# Helical packing and charge at the surface of PhnH

The target was PhnH, a bacterial protein of phosphonate metabolism. Its site combined an exposed helix, bearing both hydrophobic and polar side chains, with neighbouring loops that offered prolines, charges and backbone groups.

Target sequence: MLELSLIWKPEIQQQLFRALLNAMARPGSLEESVCTPEGGASGLPVLAMLVDGEVSLADPHQLLQKRDWSLLQASEKSADTADYVLCNGKRTAEFTPKLGTLTSPEQSATLVIAVSDLNSGTTRLKLMGPGIAETTYLHIDGLDTSWIQARQDWVCEFPLGVDLILVSETQLAAIPRTTKVEVL

Starting 68-residue minibinder: NEELVEEAKEEVEENVKELLKEGAEGVEEQIKILAKLFVKLAKKFGTKKILKKIKNVKKFANYLLKKI

Predicted structure:
């Protein structure tokens, strides 16, 4: 296998990084992602740019294949200790990720949550906070509301918390710990 | 590559400027989140020149808070 998929090319990863930066700056805004490789999990392009051998990754819902682990190079850890957690949005939130410490809140986890669609669906969220003029809304298919319910506990002792990256096959959106979220 | 990282830096600076105008609760922590992501981009794709300017997440976050 001499040629890797597009998600591993530096120019594609840089474009995706810029999309993620904008999504974090404007929580709830929809940004274009890149196509997931054949047979890969929706979060794989985001992980390919975010993880390497210096960080840890959890895959509690077994979304990654053996070949993905070989290419990602991250250390495998449990969902409660990993720097990044890849999640199936259709499952329930049944773990507590790293929340950071008061002296080092940056040591918190980032959750990459694979969803079916970010522009339709039965899970409706109202968002407020930094980067949102008044309010904005997300309509999501494939996100169990337990993720938002659990998040309320994870972010209640600011600046402790976690940041969420929601990814579909074609789009991403971010919900950093600073965003107030209401399930409608 | 180098041009894309510089463009991303400029975009972060513009987003930070807008966030500070909003004055919403948690803006400083939001800026730290953006700084963390940008430093990761710069470490992966940036030149030594850019890496010397930004140093680390804490210094870049402070730069963003003070420049704007």
């Amino acid at each position: 296998m001499l040629e890797l998929s597009l998600i591993w090319k530096p120019e594609i990863q840089q474009q995706l990084f810029r999309a993620l930066l904008n999504a974090m700056a404007r929580p709830g805004s929809l940004e274009e992602s890149v196509c997931t490789p054949e047979g890969g999990a929706s979060g794989l392009p985001v992980l390919a740019m975010l993880v390497d051998g210096e960080v840890s990754l959890a895959d509690p819902h077994q979304l990654l294949q053996k070949r993905d682990w070989s290419l990602l190079q991250a250390s495998e850890k449990s969902a409660d200790t990993a720097d990044y957690v890849l999640c199936n949005g259709k499952r329930t939130a049944e773990f507590t990720p790293k929340l950071g410490t008061l002296t080092s809140p940056e040591q918190s986890a980032t959750l990459v949550i694979a969803v079916s669609d970010l522009n339709s669906g039965t899970t409706r969220l109202k968002l407020m906070g930094p980067g949102i003029a008044e309010t904005t809304y997300l309509h999501i298919d494939g996100l169990d509301t337990s993720w938002i319910q659990a998040r309320q506990d994870w972010v209640c002792e600011f600046p402790l918390g976690v940041d969420l990256i929601l990814v579909s096959e074609t789009q991403l959106a971010a919900i950093p710990r600073t965003t107030k979220v209401e399930v409608l | 590559n180098e041009e894309l990282v510089e463009e991303a830096k400029e975009e972060v600076e513009e987003n930070v400027k807008e966030l500070l105008k909003e004055g919403a609760e948690g803006v400083e922590e939001q800026i730290k989140i953006l700084a963390k992501l940008f430093v990761k981009l710069a470490k992966k794709f940036g030149t030594k020149k850019i890496l010397k300017k930004i140093k680390n997440v804490k210094k870049f976050a402070n730069y963003l808070l003070k420049k704007i």

The binder initially engaged the site mainly through its first two helices. Each mutant was made from the best design so far, called the reference, and compared with it. All structures and binding outcomes were computer predictions, not measurements.

## 1. E7->Y and E11->L

Together, E7->Y and E11->L were expected to hurt binding, and the starting design remained the reference. Both glutamates, in the binder's first helix, had formed salt bridges with target R18. Their replacements only packed against that arginine, with the leucine also reaching target L21. The added packing probably could not repay the lost charge pairing.

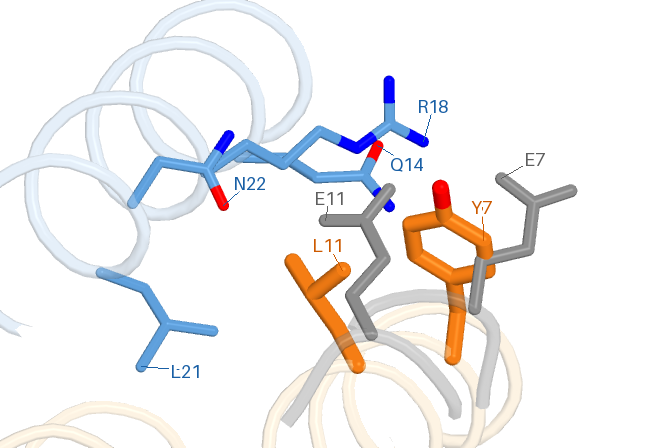
E7->Y and E11->L near target R18 and L21, with old side chains gray, new ones orange and target residues blue. Only one of the repeated predictions is pictured each time, with dashes for its possible hydrogen bonds; a bond that most other predictions lack is treated as absent in the text.

## 2. N15->R

The N15->R mutant was more likely to bind, by the model, and became the reference. In the first helix, asparagine had hydrogen-bonded to target N22 and touched target A25. Arginine kept both contacts and added target L21, suggesting that its longer carbon chain covered hydrophobic surface beyond the reach of asparagine.

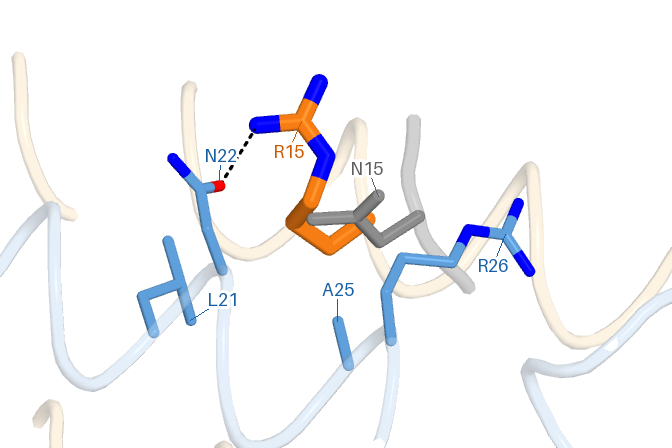
N15->R beside target L21, N22, A25 and R26.

## 3. L34->F

By the model, L34->F made binding less likely, and it was dropped. This second-helix leucine had rested against target L21, M24 and A25, and phenylalanine met the same residues. The contacts did not explain the decline, although a rigid ring may have fitted less well.

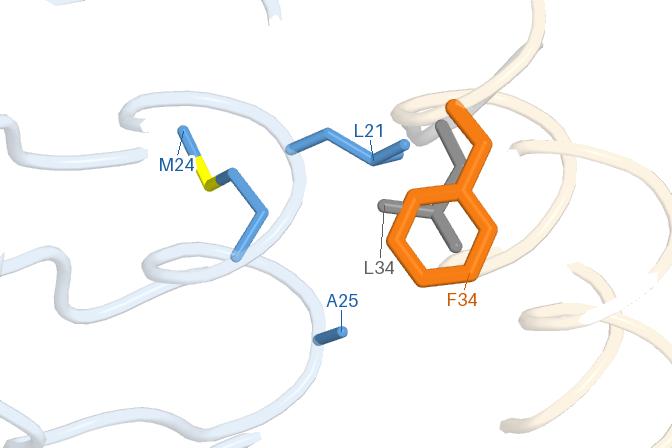
L34->F facing target L21, M24 and A25.

## 4. E18->F and E22->H

The combination of E18->F and E22->H was expected to hurt greatly and was discarded. Both first-helix glutamates had formed salt bridges with target R26, and binder E22 had also hydrogen-bonded to the backbone of target G131. Phenylalanine lay against those two target residues, while histidine found no steady partner. Removing the acids around a target arginine was again a plausible cause.

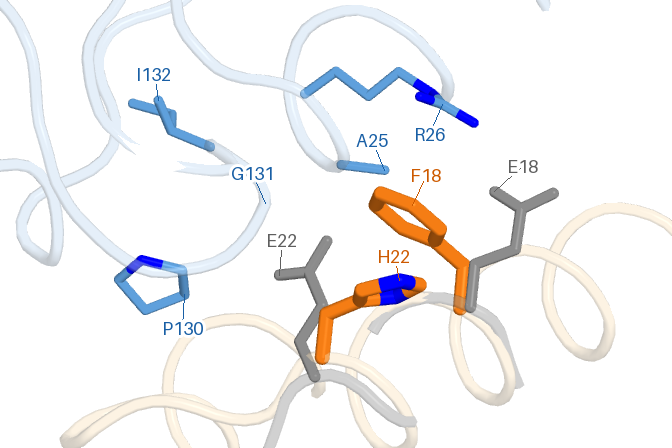
E18->F and E22->H near target R26, P130 and G131.

## 5. L37->F and F38->M

With L37->F and F38->M, predicted binding was about the same, so the reference stood. In the second helix, position 37 kept target L20 and exchanged target F17 for M24 and L50. Position 38 moved from target F17 to L21. This hydrophobic patch apparently accepted more than one arrangement of nonpolar side chains.

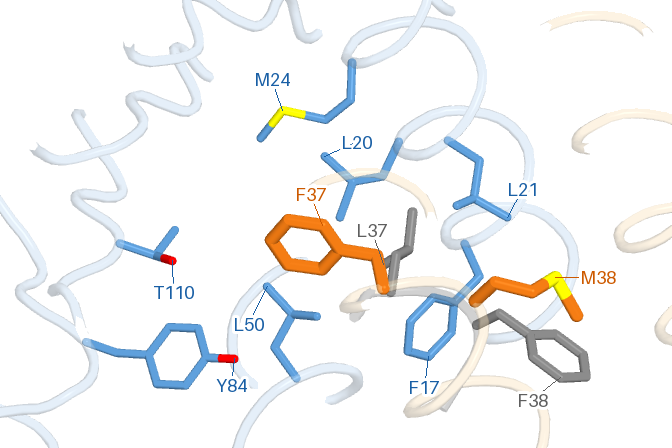
L37->F and F38->M among target F17, L20, L21, M24 and L50.

## 6. A8->M and L65->I

The mutant carrying A8->M and L65->I was less likely to bind, by the model, and was set aside. In the first helix, methionine retained alanine's contact with target F17 and added target R18. Position 65, in the fourth helix, had no steady target contact in either form. Elsewhere, binder K43 lost its salt bridge to target E54. Extra bulk may have shifted the interface, but an effect of the isoleucine on the fold could not be excluded.

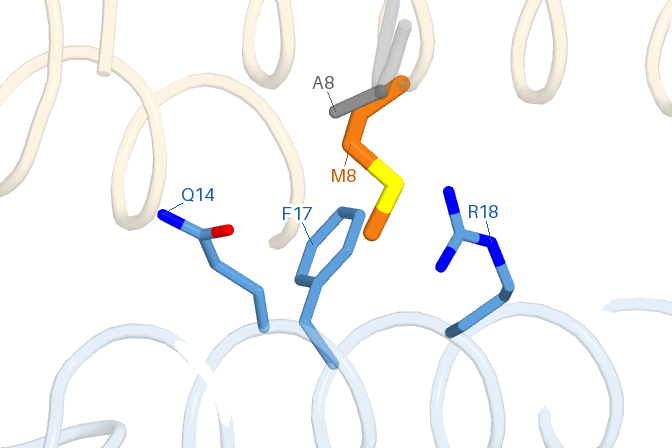
A8->M beside target Q14, F17 and R18.

## 7. L4->E and E29->N

Binding became far less likely, by the model, with L4->E and E29->N, and neither was kept. Position 4, in the first helix, still touched target Q14. Position 29, in the second, kept target F158 but traded target P159 for T178. Binder A8 and F38 also lost target F17. Looser packing may have contributed, though neither mutation could be singled out.

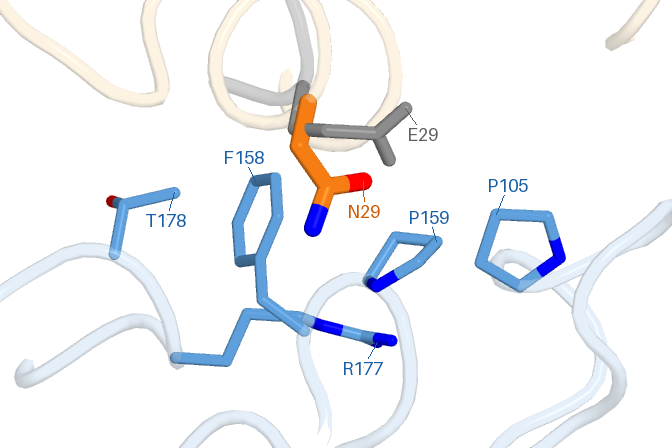
E29->N near target F158, P159 and T178.

## 8. E29->M and Q30->Y

Pairing E29->M with Q30->Y was expected to hurt severely, leaving the reference in place. Both second-helix side chains touched more of the target, methionine adding P105, R177 and T178, and tyrosine spreading onto A25, P27 and P176. Tyrosine preserved glutamine's hydrogen bonds to the backbone of target M24 and P130 but lost the one to target T178. Binder L34 also came away from target M24 and A25, so the new bulk may have disturbed a close fit.

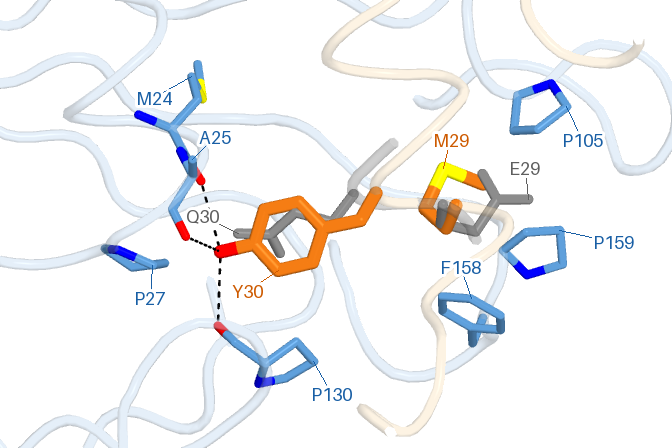
E29->M and Q30->Y among target M24, P130, F158 and P159.

## 9. E25->R

On its own, E25->R made binding much less likely, by the model, and was rejected. Both versions of this binder loop residue merely grazed target P130, so direct contacts offered no explanation. The charge reversal may have been unfavorable near a site bearing arginines; in this mutant, binder R15 also left target L21 and lay close to the like charge of target R26.

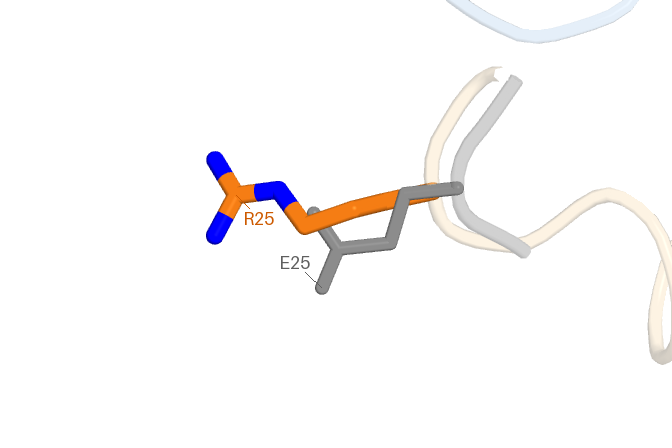
E25->R, with no target residue near enough to be drawn.

## 10. K40->R and L41->F

K40->R with L41->F was expected to help, and both joined N15->R in the new reference. At second-helix position 40, arginine kept the hydrogen bond to the backbone of target L50 and gave up target Y84. It gained a salt bridge with target D52 and packing against target V55. Phenylalanine retained leucine's contacts with target F17 and M49 and added target Q14. The charge pair, the broader packing or both could have supplied the gain.

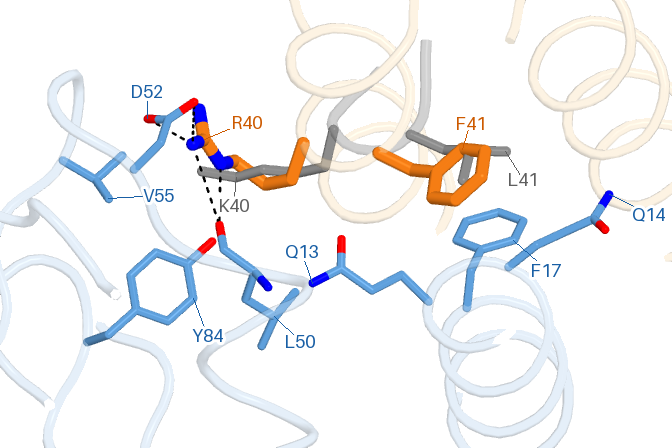
K40->R and L41->F near target Q14, F17, L50, D52 and V55.

## 11. R15->Y and F45->M

R15->Y and F45->M together were expected to make little difference and were not retained. Tyrosine covered target L21 and A25, as arginine had, and hydrogen-bonded to target N22. In the second helix, methionine kept target P10 but lost target Q13. A positive charge at position 15 therefore seemed unnecessary.

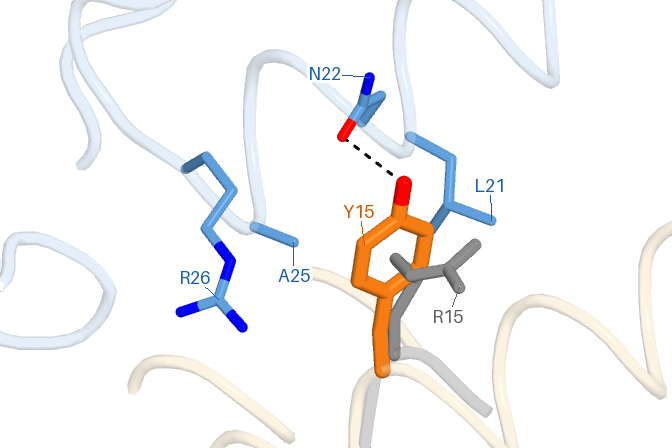
R15->Y beside target L21, N22 and A25.

## 12. R15->I and K44->H

The mutant with R15->I and K44->H was about as likely to bind, by the model, as the reference, which stayed. Isoleucine lost target A25 but held target L21, the contact it shared with arginine and tyrosine. In the second helix, histidine kept lysine's hydrogen bond to the backbone of target V51 and moved another from target A48 to M49. That backbone apparently accepted either polar partner.

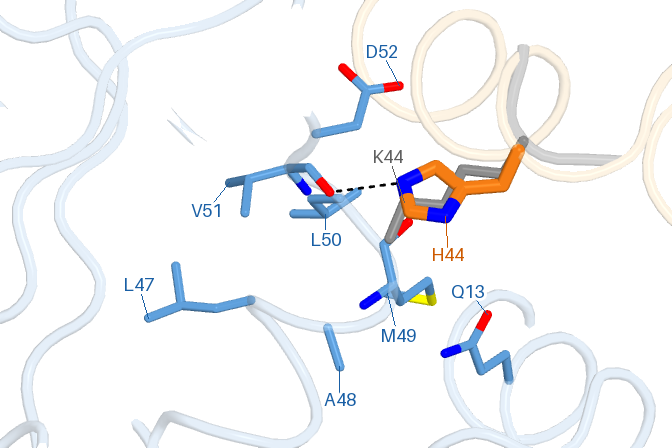
K44->H near target A48, M49 and V51.

## 13. F41->V and F45->N

Predicted binding hardly changed with F41->V and F45->N, and the reference kept both phenylalanines. Valine held target F17 but lost target Q14 and M49, while asparagine gave up target P10 and Q13 without finding a lasting contact. Both rings thus seemed dispensable, an indirect hint that K40->R had mattered more than L41->F in the earlier gain.

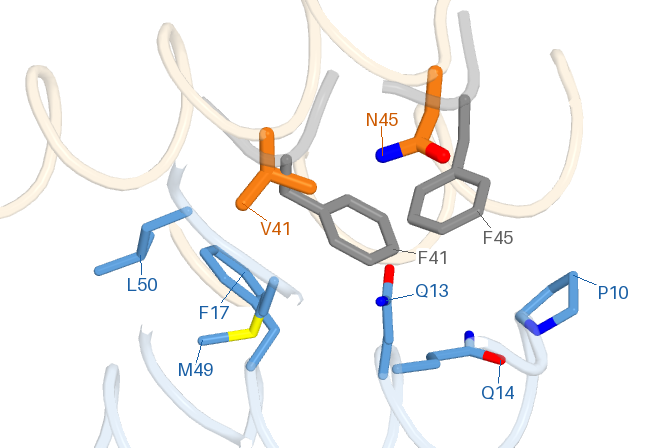
F41->V and F45->N near target P10, Q13, Q14, F17 and M49.

## 14. L4->K

L4->K was expected neither to help nor to hurt appreciably, and was not carried forward. Like leucine, lysine lay against target P10 and Q14, and it added a hydrogen bond to the latter. Near the start of the binder's first helix, that bond may simply have replaced one to water.

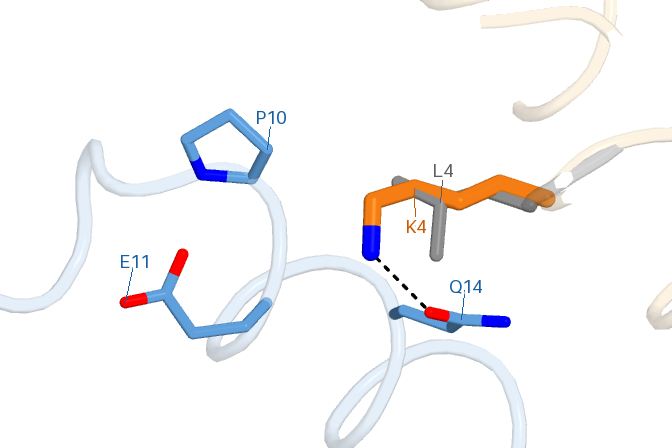
L4->K beside target P10, E11 and Q14.

## 15. V12->L

By the model, V12->L left binding about equally likely, and the reference was unchanged. This first-helix valine had touched target F17 and L21, whereas leucine touched only the latter. New hydrogen bonds from binder E11 and R15 to target N22 may have offset the loss.

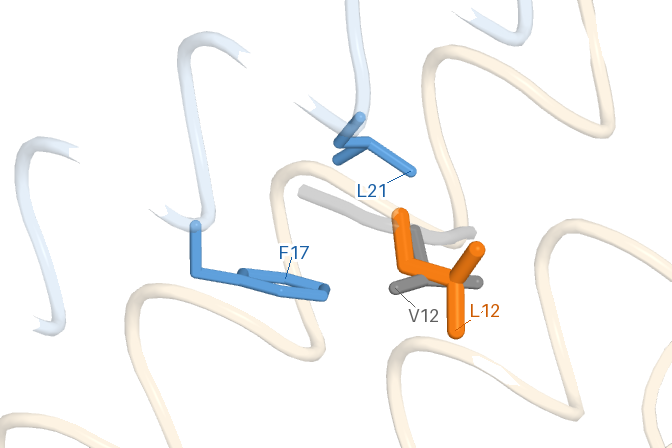
V12->L facing target F17 and L21.

## The resulting design and the preferences of PhnH

The best design was mutant 10, carrying N15->R, K40->R and L41->F. It was more likely to bind than the starting design, by the model, and its interface was predicted with confidence.

Final sequence: NEELVEEAKEEVEERVKELLKEGAEGVEEQIKILAKLFVRFAKKFGTKKILKKIKNVKKFANYLLKKI

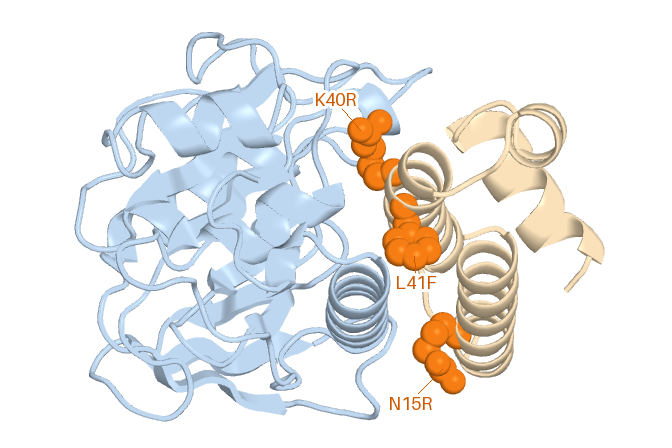
The final complex, with the target pale blue, the binder pale orange and the side chains from N15->R, K40->R and L41->F as orange spheres.

The predictions favored a nonpolar binder face, including positions 8, 12, 34, 37, 38 and 41, over target F17, L20, L21 and M24. Positions 12, 37, 38 and 41 tolerated other hydrophobic residues, while position 34 preferred leucine to phenylalanine. Position 15 appeared to need a side chain able to reach target L21, charged or not.

Around this face, the favored design placed binder E11 against target R18, binder E18 against target R26, and binder R40 against target D52. Binder E22, Q30, K36 and K44 hydrogen-bonded to the target's backbone.

The predictions argued against reversing the charge of binder E25 or removing the acid pairs at positions 7 and 11 or 18 and 22. They also disfavored mutants that enlarged binder A8 or replaced binder E29 or Q30, although those changes were only tested in pairs. Extra packing was generally a poor exchange for an established salt bridge or hydrogen bond.